The target is a bacterial DUF4261 domain-containing protein.

Target sequence: PVFNWIWFGLYRTEKGISGYTYGMECFGKDELEIIDADAQPSDVRDFLSSLASYVLEYDVTLHDGETIGFSADEKHSIVRSQGVALPDRMTLKISYGIS

Starting minibinder: MKLYKEVFGLSLYVEEDEDGDILTVTLSPPPGTMLVYDTMEEAQEAQKLVEEAIEIIRKLLKKHGFDEISLENLKEAKEKGINVLFINYNNQ

This is the structural model for those sequences.
């Protein structure tokens, strides 16, 4: 189910749909960001929600340079860098919707 | 439940008991919609309302003896009748 403690900020850019989480830091985790996805807003929100839920439910720490996937042929790279929508902290940029 | 504040379609509702003590805090998009902002700056402005809601929740939890937001503390608070529903996606 959608985790009711995490807000998802979705916004349009010239290149696609970007989104970020707000509230993960309340639970000691970095916020997540997807930048310029070639996808529908609902796809971006659903992916962020699924990943946030995984991180919080299993108390996972995601690391810069890792890859993750919810299936054998699904790979998403993770880059920890200055937040795009959250420029005052480091966030995890998750590759999504790149074509 | 009383509308406290609204920014770019994101609404913050607060419900109080007869003594003025907060019972619920809810952020809600408009019914039947998903909010997608036209720019990053609009999302950042709406985020300020989320920040405000988190601080209200922190104060409420601290008043009842919970020193931080955590999954364990939120579950325990709910069992004690402190119903802190942060984001209500069921109204979409």
């Amino acid at each position: 189910p959608v985790f009711n403690w995490i807000w998802f900020g979705l916004y349009r850019t010239e290149k696609g749909i970007s989104g970020y989480t707000y509230g993960m830091e309340c639970f000691g985790k970095d916020e997540l960001e997807i930048i310029d996805a070639d996808a529908q807003p609902s796809d971006v929100r659903d992916f962020l929600s699924s990943l946030a839920s995984y991180v919080l439910e299993y108390d996972v720490t995601l690391h810069d340079g890792e890859t993750i996937g919810f299936s054998a042929d699904e790979k998403h790279s993770i880059v920890r860098s200055q937040g795009v929508a959250l420029p005052d902290r480091m966030t995890l940029k998750i590759s999504y919707g790149i074509s | 439940m009383k509308l406290y504040k609204e920014v770019f379609g994101l609404s913050l509702y607060v419900e109080e008991d007869e003594d003025g003590d907060i019972l619920t805090v809810t952020l809600s998009p408009p019914p039947g919609t998903m909010l997608v902002y036209d720019t990053m700056e609009e999302a950042q402005e709406a985020q300020k309302l989320v920040e405000e809601a988190i601080e209200i929740i922190r104060k409420l939890l601290k008043k009842h003896g919970f020193d931080e937001i955590s999954l364990e503390n939120l579950k325990e608070a709910k069992e004690k009748g402190i119903n802190v529903l942060f984001i209500n996606y069921n109204n979409q």

Every structure and outcome here is computed, not measured in an assay.

What would you expect Q47V + I87V to do to the starting design's binding?

Result: probably weaken it, says the prediction. The binder's Q47, on helix 1, hydrogen-bonds to target Y20 and rests against W7 and Y22. Valine reaches target L86 but gives up W7 and the hydrogen bond. On binder strand 4, I87 pairs backbones with target N4 and touches I6 and W7, whereas V87 makes no lasting contact. Either loss could matter, and the starting design remains the baseline.

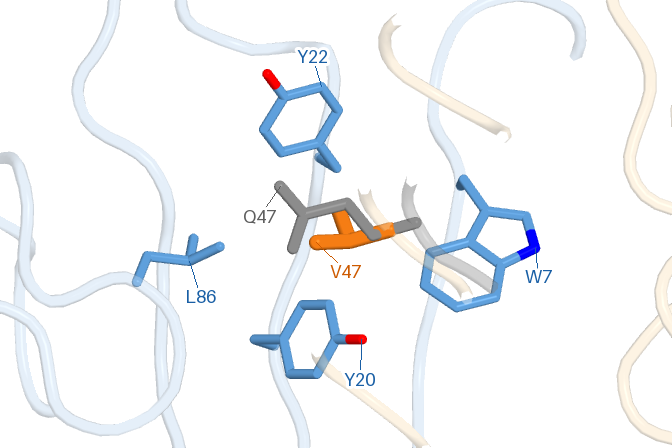
Q47V near target W7, Y20, Y22 and L86, with the old side chain gray, the new one orange and target residues blue. Throughout, dashed lines are the polar contacts of just the one model drawn; the text follows the consensus of the predictions, so the two can differ.

Does L10A + A43V push affinity up or down?

Result: down, in the model. The binder's L10, on strand 2, lies against target W7, which alanine hardly reaches. On helix 1, V43 meets target Y11 and Y20 but lacks alanine's backbone hydrogen bond to Y20. Binder Y37 also leaves W7, so poorer cover of that tryptophan is a plausible cause.

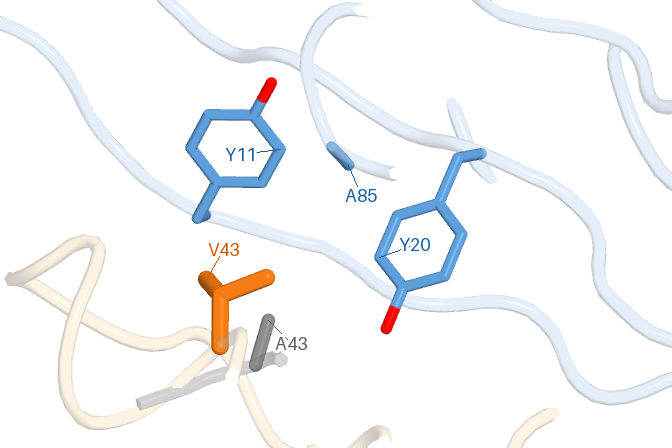
A43V beside target Y11, Y20 and A85.

Does K2S + M34V + M40E + E76K leave binding intact?

Result: yes, predicted binding is essentially untouched. The binder's loop residue M34 spans target L10, P41, S42 and R45, which the shorter valine only grazes. On helix 1, E40 keeps methionine's contacts with target Y11 and A85 but loses V84. Binder positions 2 and 76 have no steady contact either way. The lost packing seems dispensable or offset, and the baseline stays.

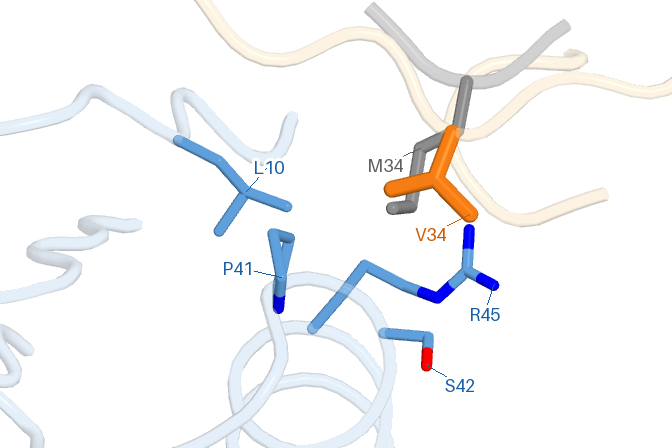
M34V with target L10, P41, S42 and R45.

How is binding affected by L74P + F86L?

Result: negatively, by prediction. The binder's L74, on helix 2, touches target W5 and F27, and F86, on strand 4, touches N4 and W5. Both replacements keep only W5. Proline also lacks the backbone NH a helix normally uses, so distortion may add to the thinner packing.

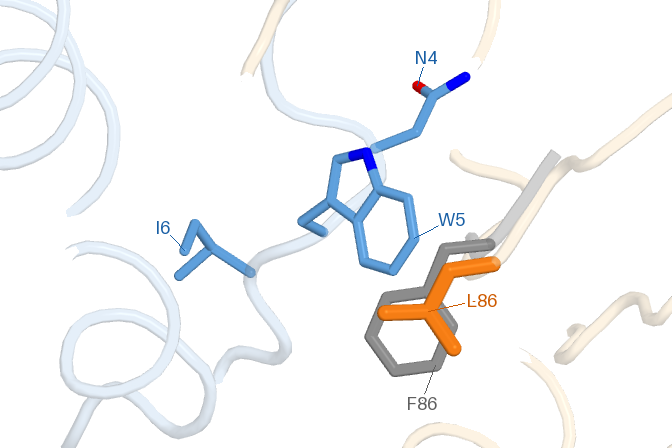
F86L next to target N4, W5 and I6.

What, if anything, should M40Y + Q44M + L74R + Y89L do to binding strength?

Result: it is expected to weaken it. The binder's Y40 gains a hydrogen bond to the backbone of target A85, while M44 gives up glutamine's bond there and leans on target Y20. Charged R74 abandons target W5 and F27. Binder L89 loses tyrosine's hydrogen bond to the target I6 backbone and its contact with F8. The losses likely outweigh the gains, though none can be singled out.

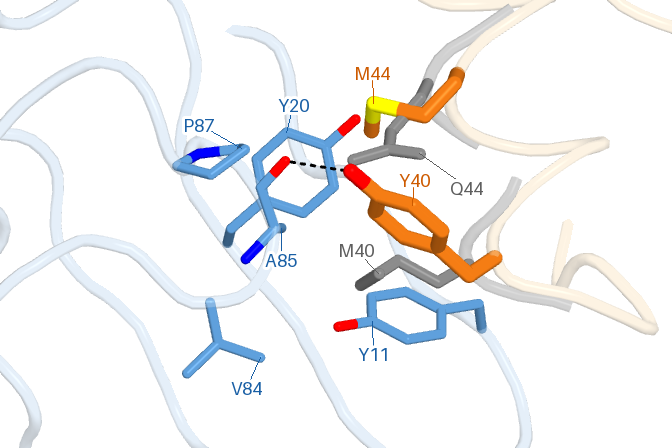
M40Y + Q44M among target Y11, Y20, V84, A85 and P87.

Would you say V84L raises affinity or lowers it?

Result: neither, the model suggests. The binder's V84, on strand 4, sits against target W5, and leucine does the same. The extra carbon finds no new partner, and valine stays.

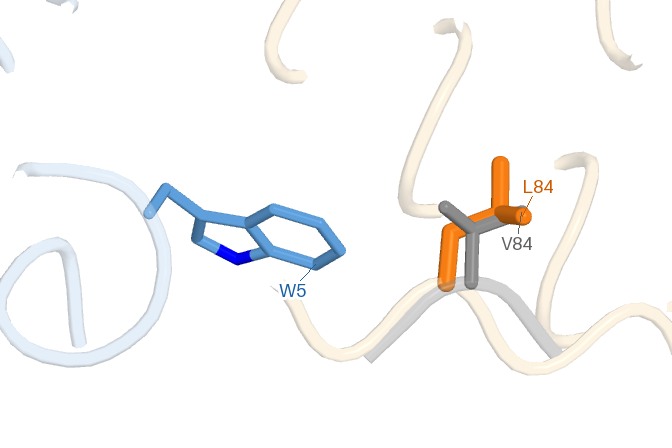
V84L beside target W5.

Does binding survive V36D + M40G + L74K + I87R?

Result: no, predicted binding is severely impaired. The model cannot place the binder with confidence, so there are no new contacts to read. In the baseline, binder V36 touches target L10, R12 and P41, and M40, L74 and I87 all meet aromatic target residues. Replacing these greasy side chains with charges and a helix-weakening glycine probably removes too much nonpolar surface at once.

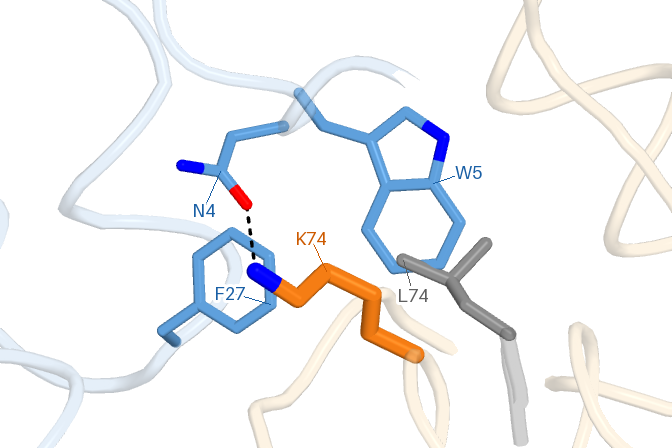
L74K with target N4, W5 and F27.

How does Q47V alone affect binding?

Result: it doesn't really, by prediction. The binder's V47 again trades target W7 and the Y20 hydrogen bond for L86, while binder E51 gains a hydrogen bond to target Y22. This suggests that the first step's drop came from I87V, alone or in combination. The baseline keeps glutamine.

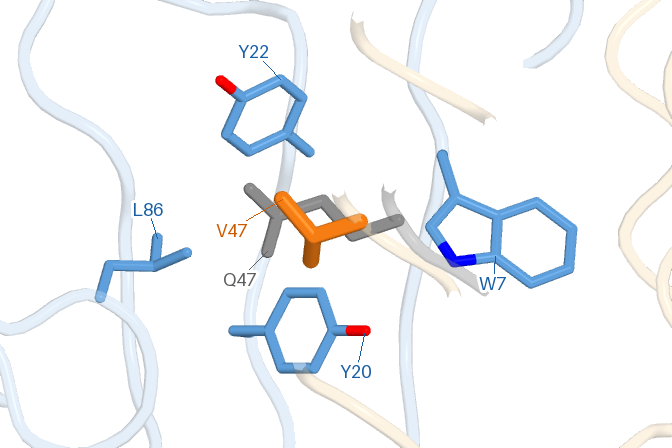
Q47V on its own, with target W7, Y20, Y22 and L86.

What do you expect from D21L + M40L?

Result: probably stronger binding, as computed, and this becomes the baseline. The binder's L40 holds target Y11 and A85 but releases V84, and position 21 has no steady contact before or after. Elsewhere, binder I69 reaches target W5, N88 hydrogen-bonds to the N4 backbone and N90 meets W7. Binder L71 and L74 slip off target F27, and A43 loses its bond to Y20. The gain may reflect this resettling, but neither mutation can take sole credit.

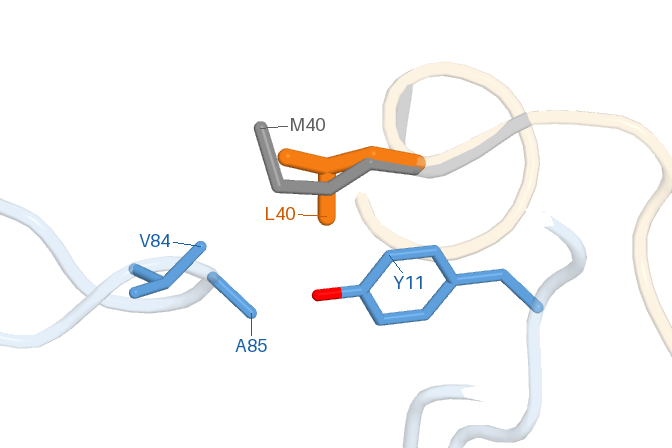
M40L near target Y11, V84 and A85.

Does F86I move affinity up or down?

Result: in neither direction, the prediction indicates. The binder's F86 now touches only target W5. Isoleucine keeps that contact and adds packing and a backbone hydrogen bond with target N4. An aromatic ring seems optional here, but the swap is not carried forward.

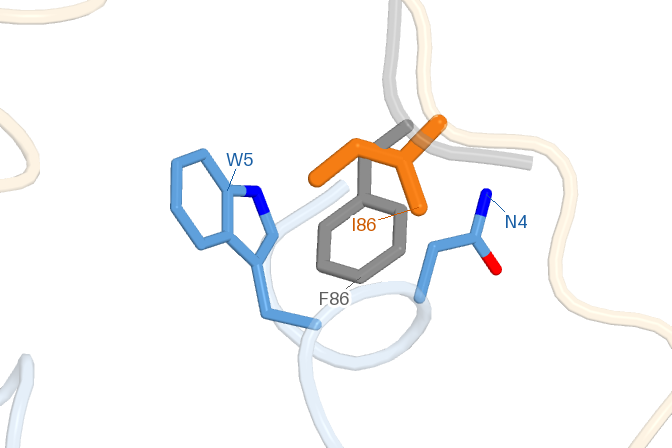
F86I alongside target N4 and W5.

Does Y37F leave binding intact?

Result: yes, modelled binding is essentially unchanged. The binder's loop residue Y37 lies against target W7 and Y11 and pairs its backbone with L10 and R12. Phenylalanine preserves all of this, so the hydroxyl appears to add little. Tyrosine stays.

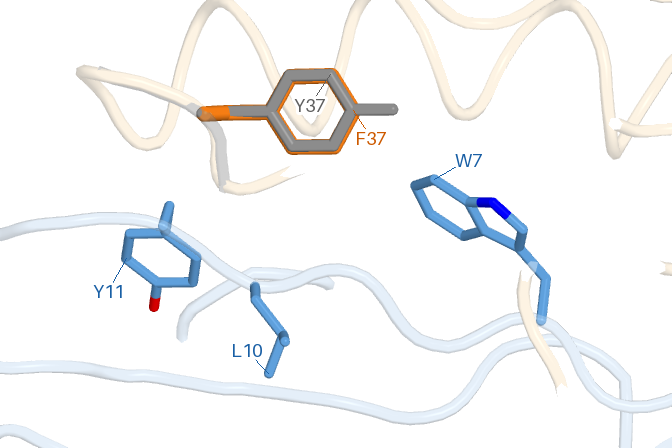
Y37F with target W7, L10 and Y11.

How is binding affected by A43R?

Result: hardly at all, in the model. The binder's A43 touches target Y11, and the long arginine also reaches Y20 and A85. Binder D38 gains a salt bridge with target R12, but binder Y37 and L40 lose Y11, and L40 also loses A85. Arginine seems to displace its neighbors as much as add to them, and it is not kept.

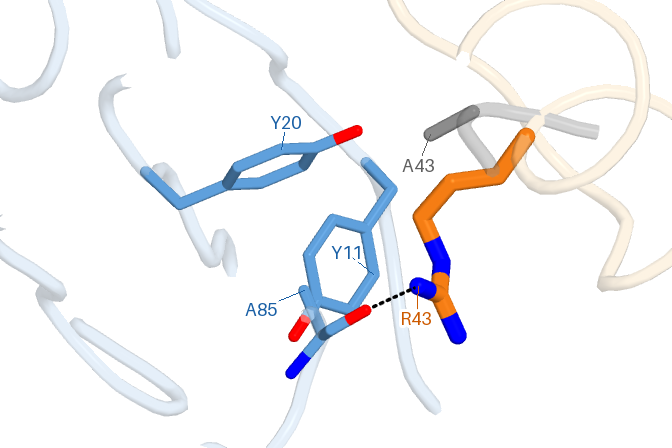
A43R among target Y11, Y20 and A85.

What would L60F do to the strength of binding?

Result: it is predicted to strengthen it, giving a new baseline. Binder position 60, on helix 1, has no steady target contact with either side chain. Yet binder L71 regains target F27, and N88 pairs backbones with target N4 and touches W7. The larger ring may adjust the binder's own packing and so position these residues better.

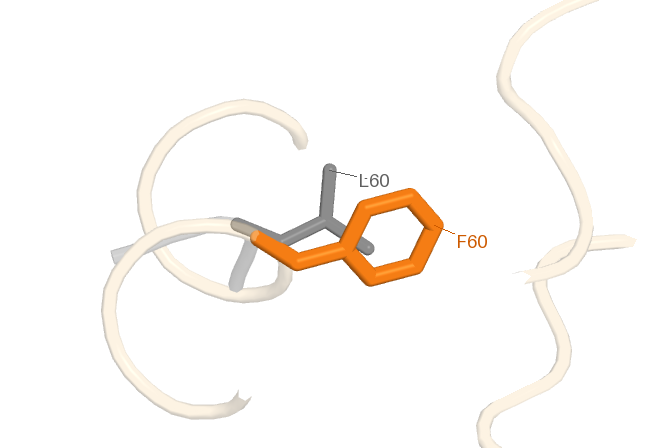
L60F, with no target residue near enough to be drawn.

Does L35Y push affinity higher or lower?

Result: lower, as computed, so leucine stays. This binder loop position only brushes target L10 with either residue. Binder V36 picks up target Y11, but the L71 and N88 contacts gained in the previous step disappear. The effect looks indirect, and the local contacts don't explain it.

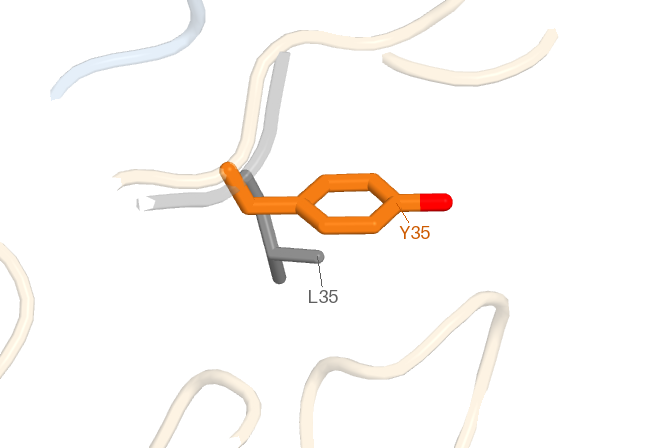
L35Y, which has no target residue close enough to show.

Does binding hold up under D38Y + L74F?

Result: no, it is predicted to suffer. The binder's F74 touches target W5 and F27, as leucine does in this baseline, and loop position 38 only skims target R12 before and after. Losing a negative charge near that arginine or crowding position 74 could be responsible, but the contacts leave it open.

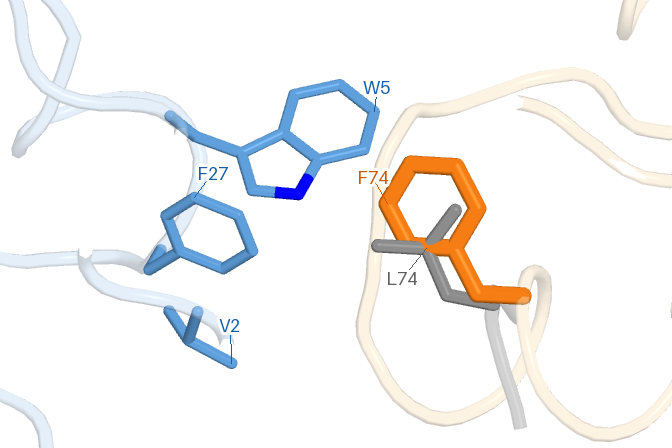
L74F near target V2, W5 and F27.

How does F8N + Q44E + I57S + I87K affect binding?

Result: positively, by prediction, and the baseline takes all four. The binder's E44 loses glutamine's hydrogen bond to the target A85 backbone, while S57, on helix 1, touches target W5 as isoleucine did. Binder position 8 has no steady contact. Position 87 by now only grazes target N4, which may be why lysine is tolerated. Binder L71 leaves target F27, but D38 forms a salt bridge with target R12. That bridge may help, though it also appeared with A43R without a net gain.

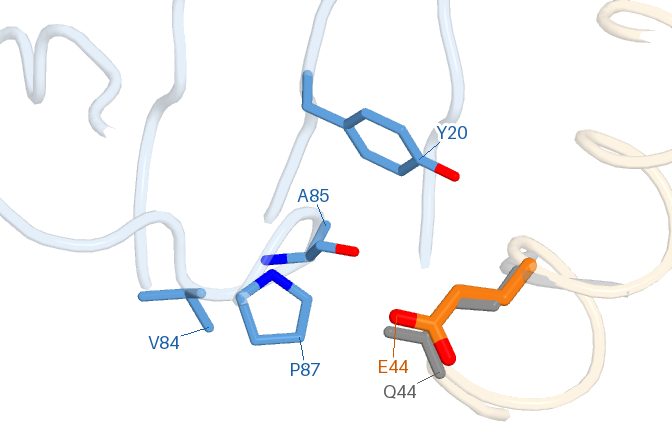
Q44E with target Y20, V84, A85 and P87.

What would you expect L40W to do to binding?

Result: probably nothing, the model says, so leucine stays. The binder's W40 keeps target Y11 and A85 and adds a hydrogen bond to the A85 backbone. Meanwhile binder V36 and D38 lose their polar links to target R12, and Y37 leaves W7. The bulky ring's gain seems to be paid for in the neighboring loop.

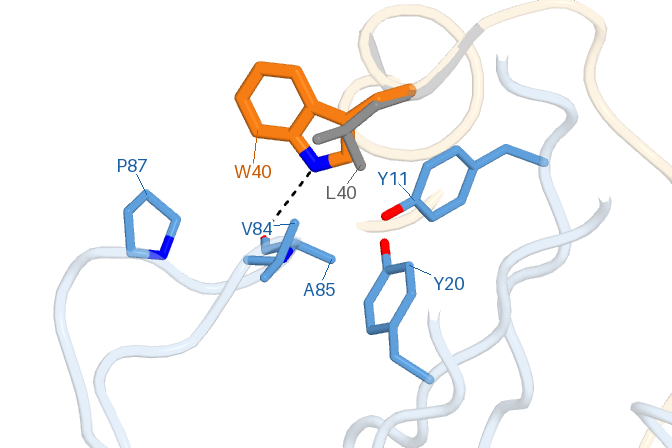
L40W among target Y11, Y20, V84, A85 and P87.

The best design overall carries F8N + D21L + M40L + Q44E + I57S + L60F + I87K. Its predicted binding is far better than the starting design's, and its interface is modelled with confidence.

Final sequence: MKLYKEVNGLSLYVEEDEDGLILTVTLSPPPGTMLVYDTLEEAEEAQKLVEEAIEISRKFLKKHGFDEISLENLKEAKEKGINVLFKNYNNQ

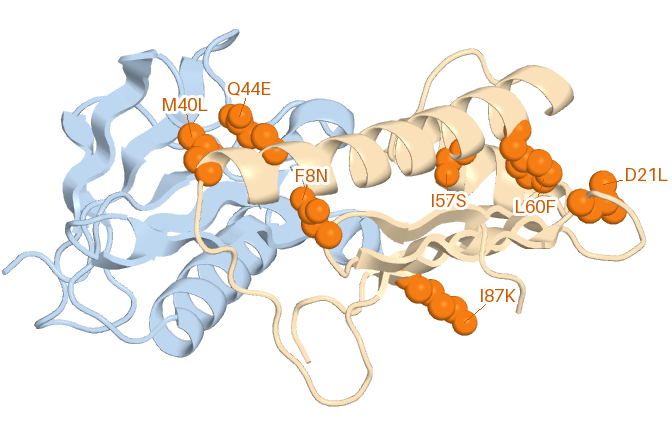
The whole final complex, with the target pale blue, the binder pale orange and side chains that differ from the start as orange spheres.

The predictions favor a binder that covers this target's exposed aromatics with mostly nonpolar side chains. Binder L10, Y37, A46, Q47 and V50 surround target W7, while I69, L74, V84 and F86 gather on W5. Binder Y37, L40 and A43 meet target Y11, and Q47, V50, E51 and I54 line Y22. Polar anchors complete the fit: backbone pairing from binder Y37 to target L10 and R12 and from N88 to N4, plus acidic D38 beside R12.

The model accepts either tyrosine or phenylalanine at binder position 37, valine or leucine at 84, and phenylalanine or isoleucine at 86. It finds no benefit in extra bulk from W40 or R43. Leucine looks safest at 74, since every replacement was part of a losing combination. The predictions also argue against tyrosine at 35, L10A together with A43V, and swapping several nonpolar contacts for charges at once. Away from the interface, they favor phenylalanine at 60, which probably works by shaping the binder itself.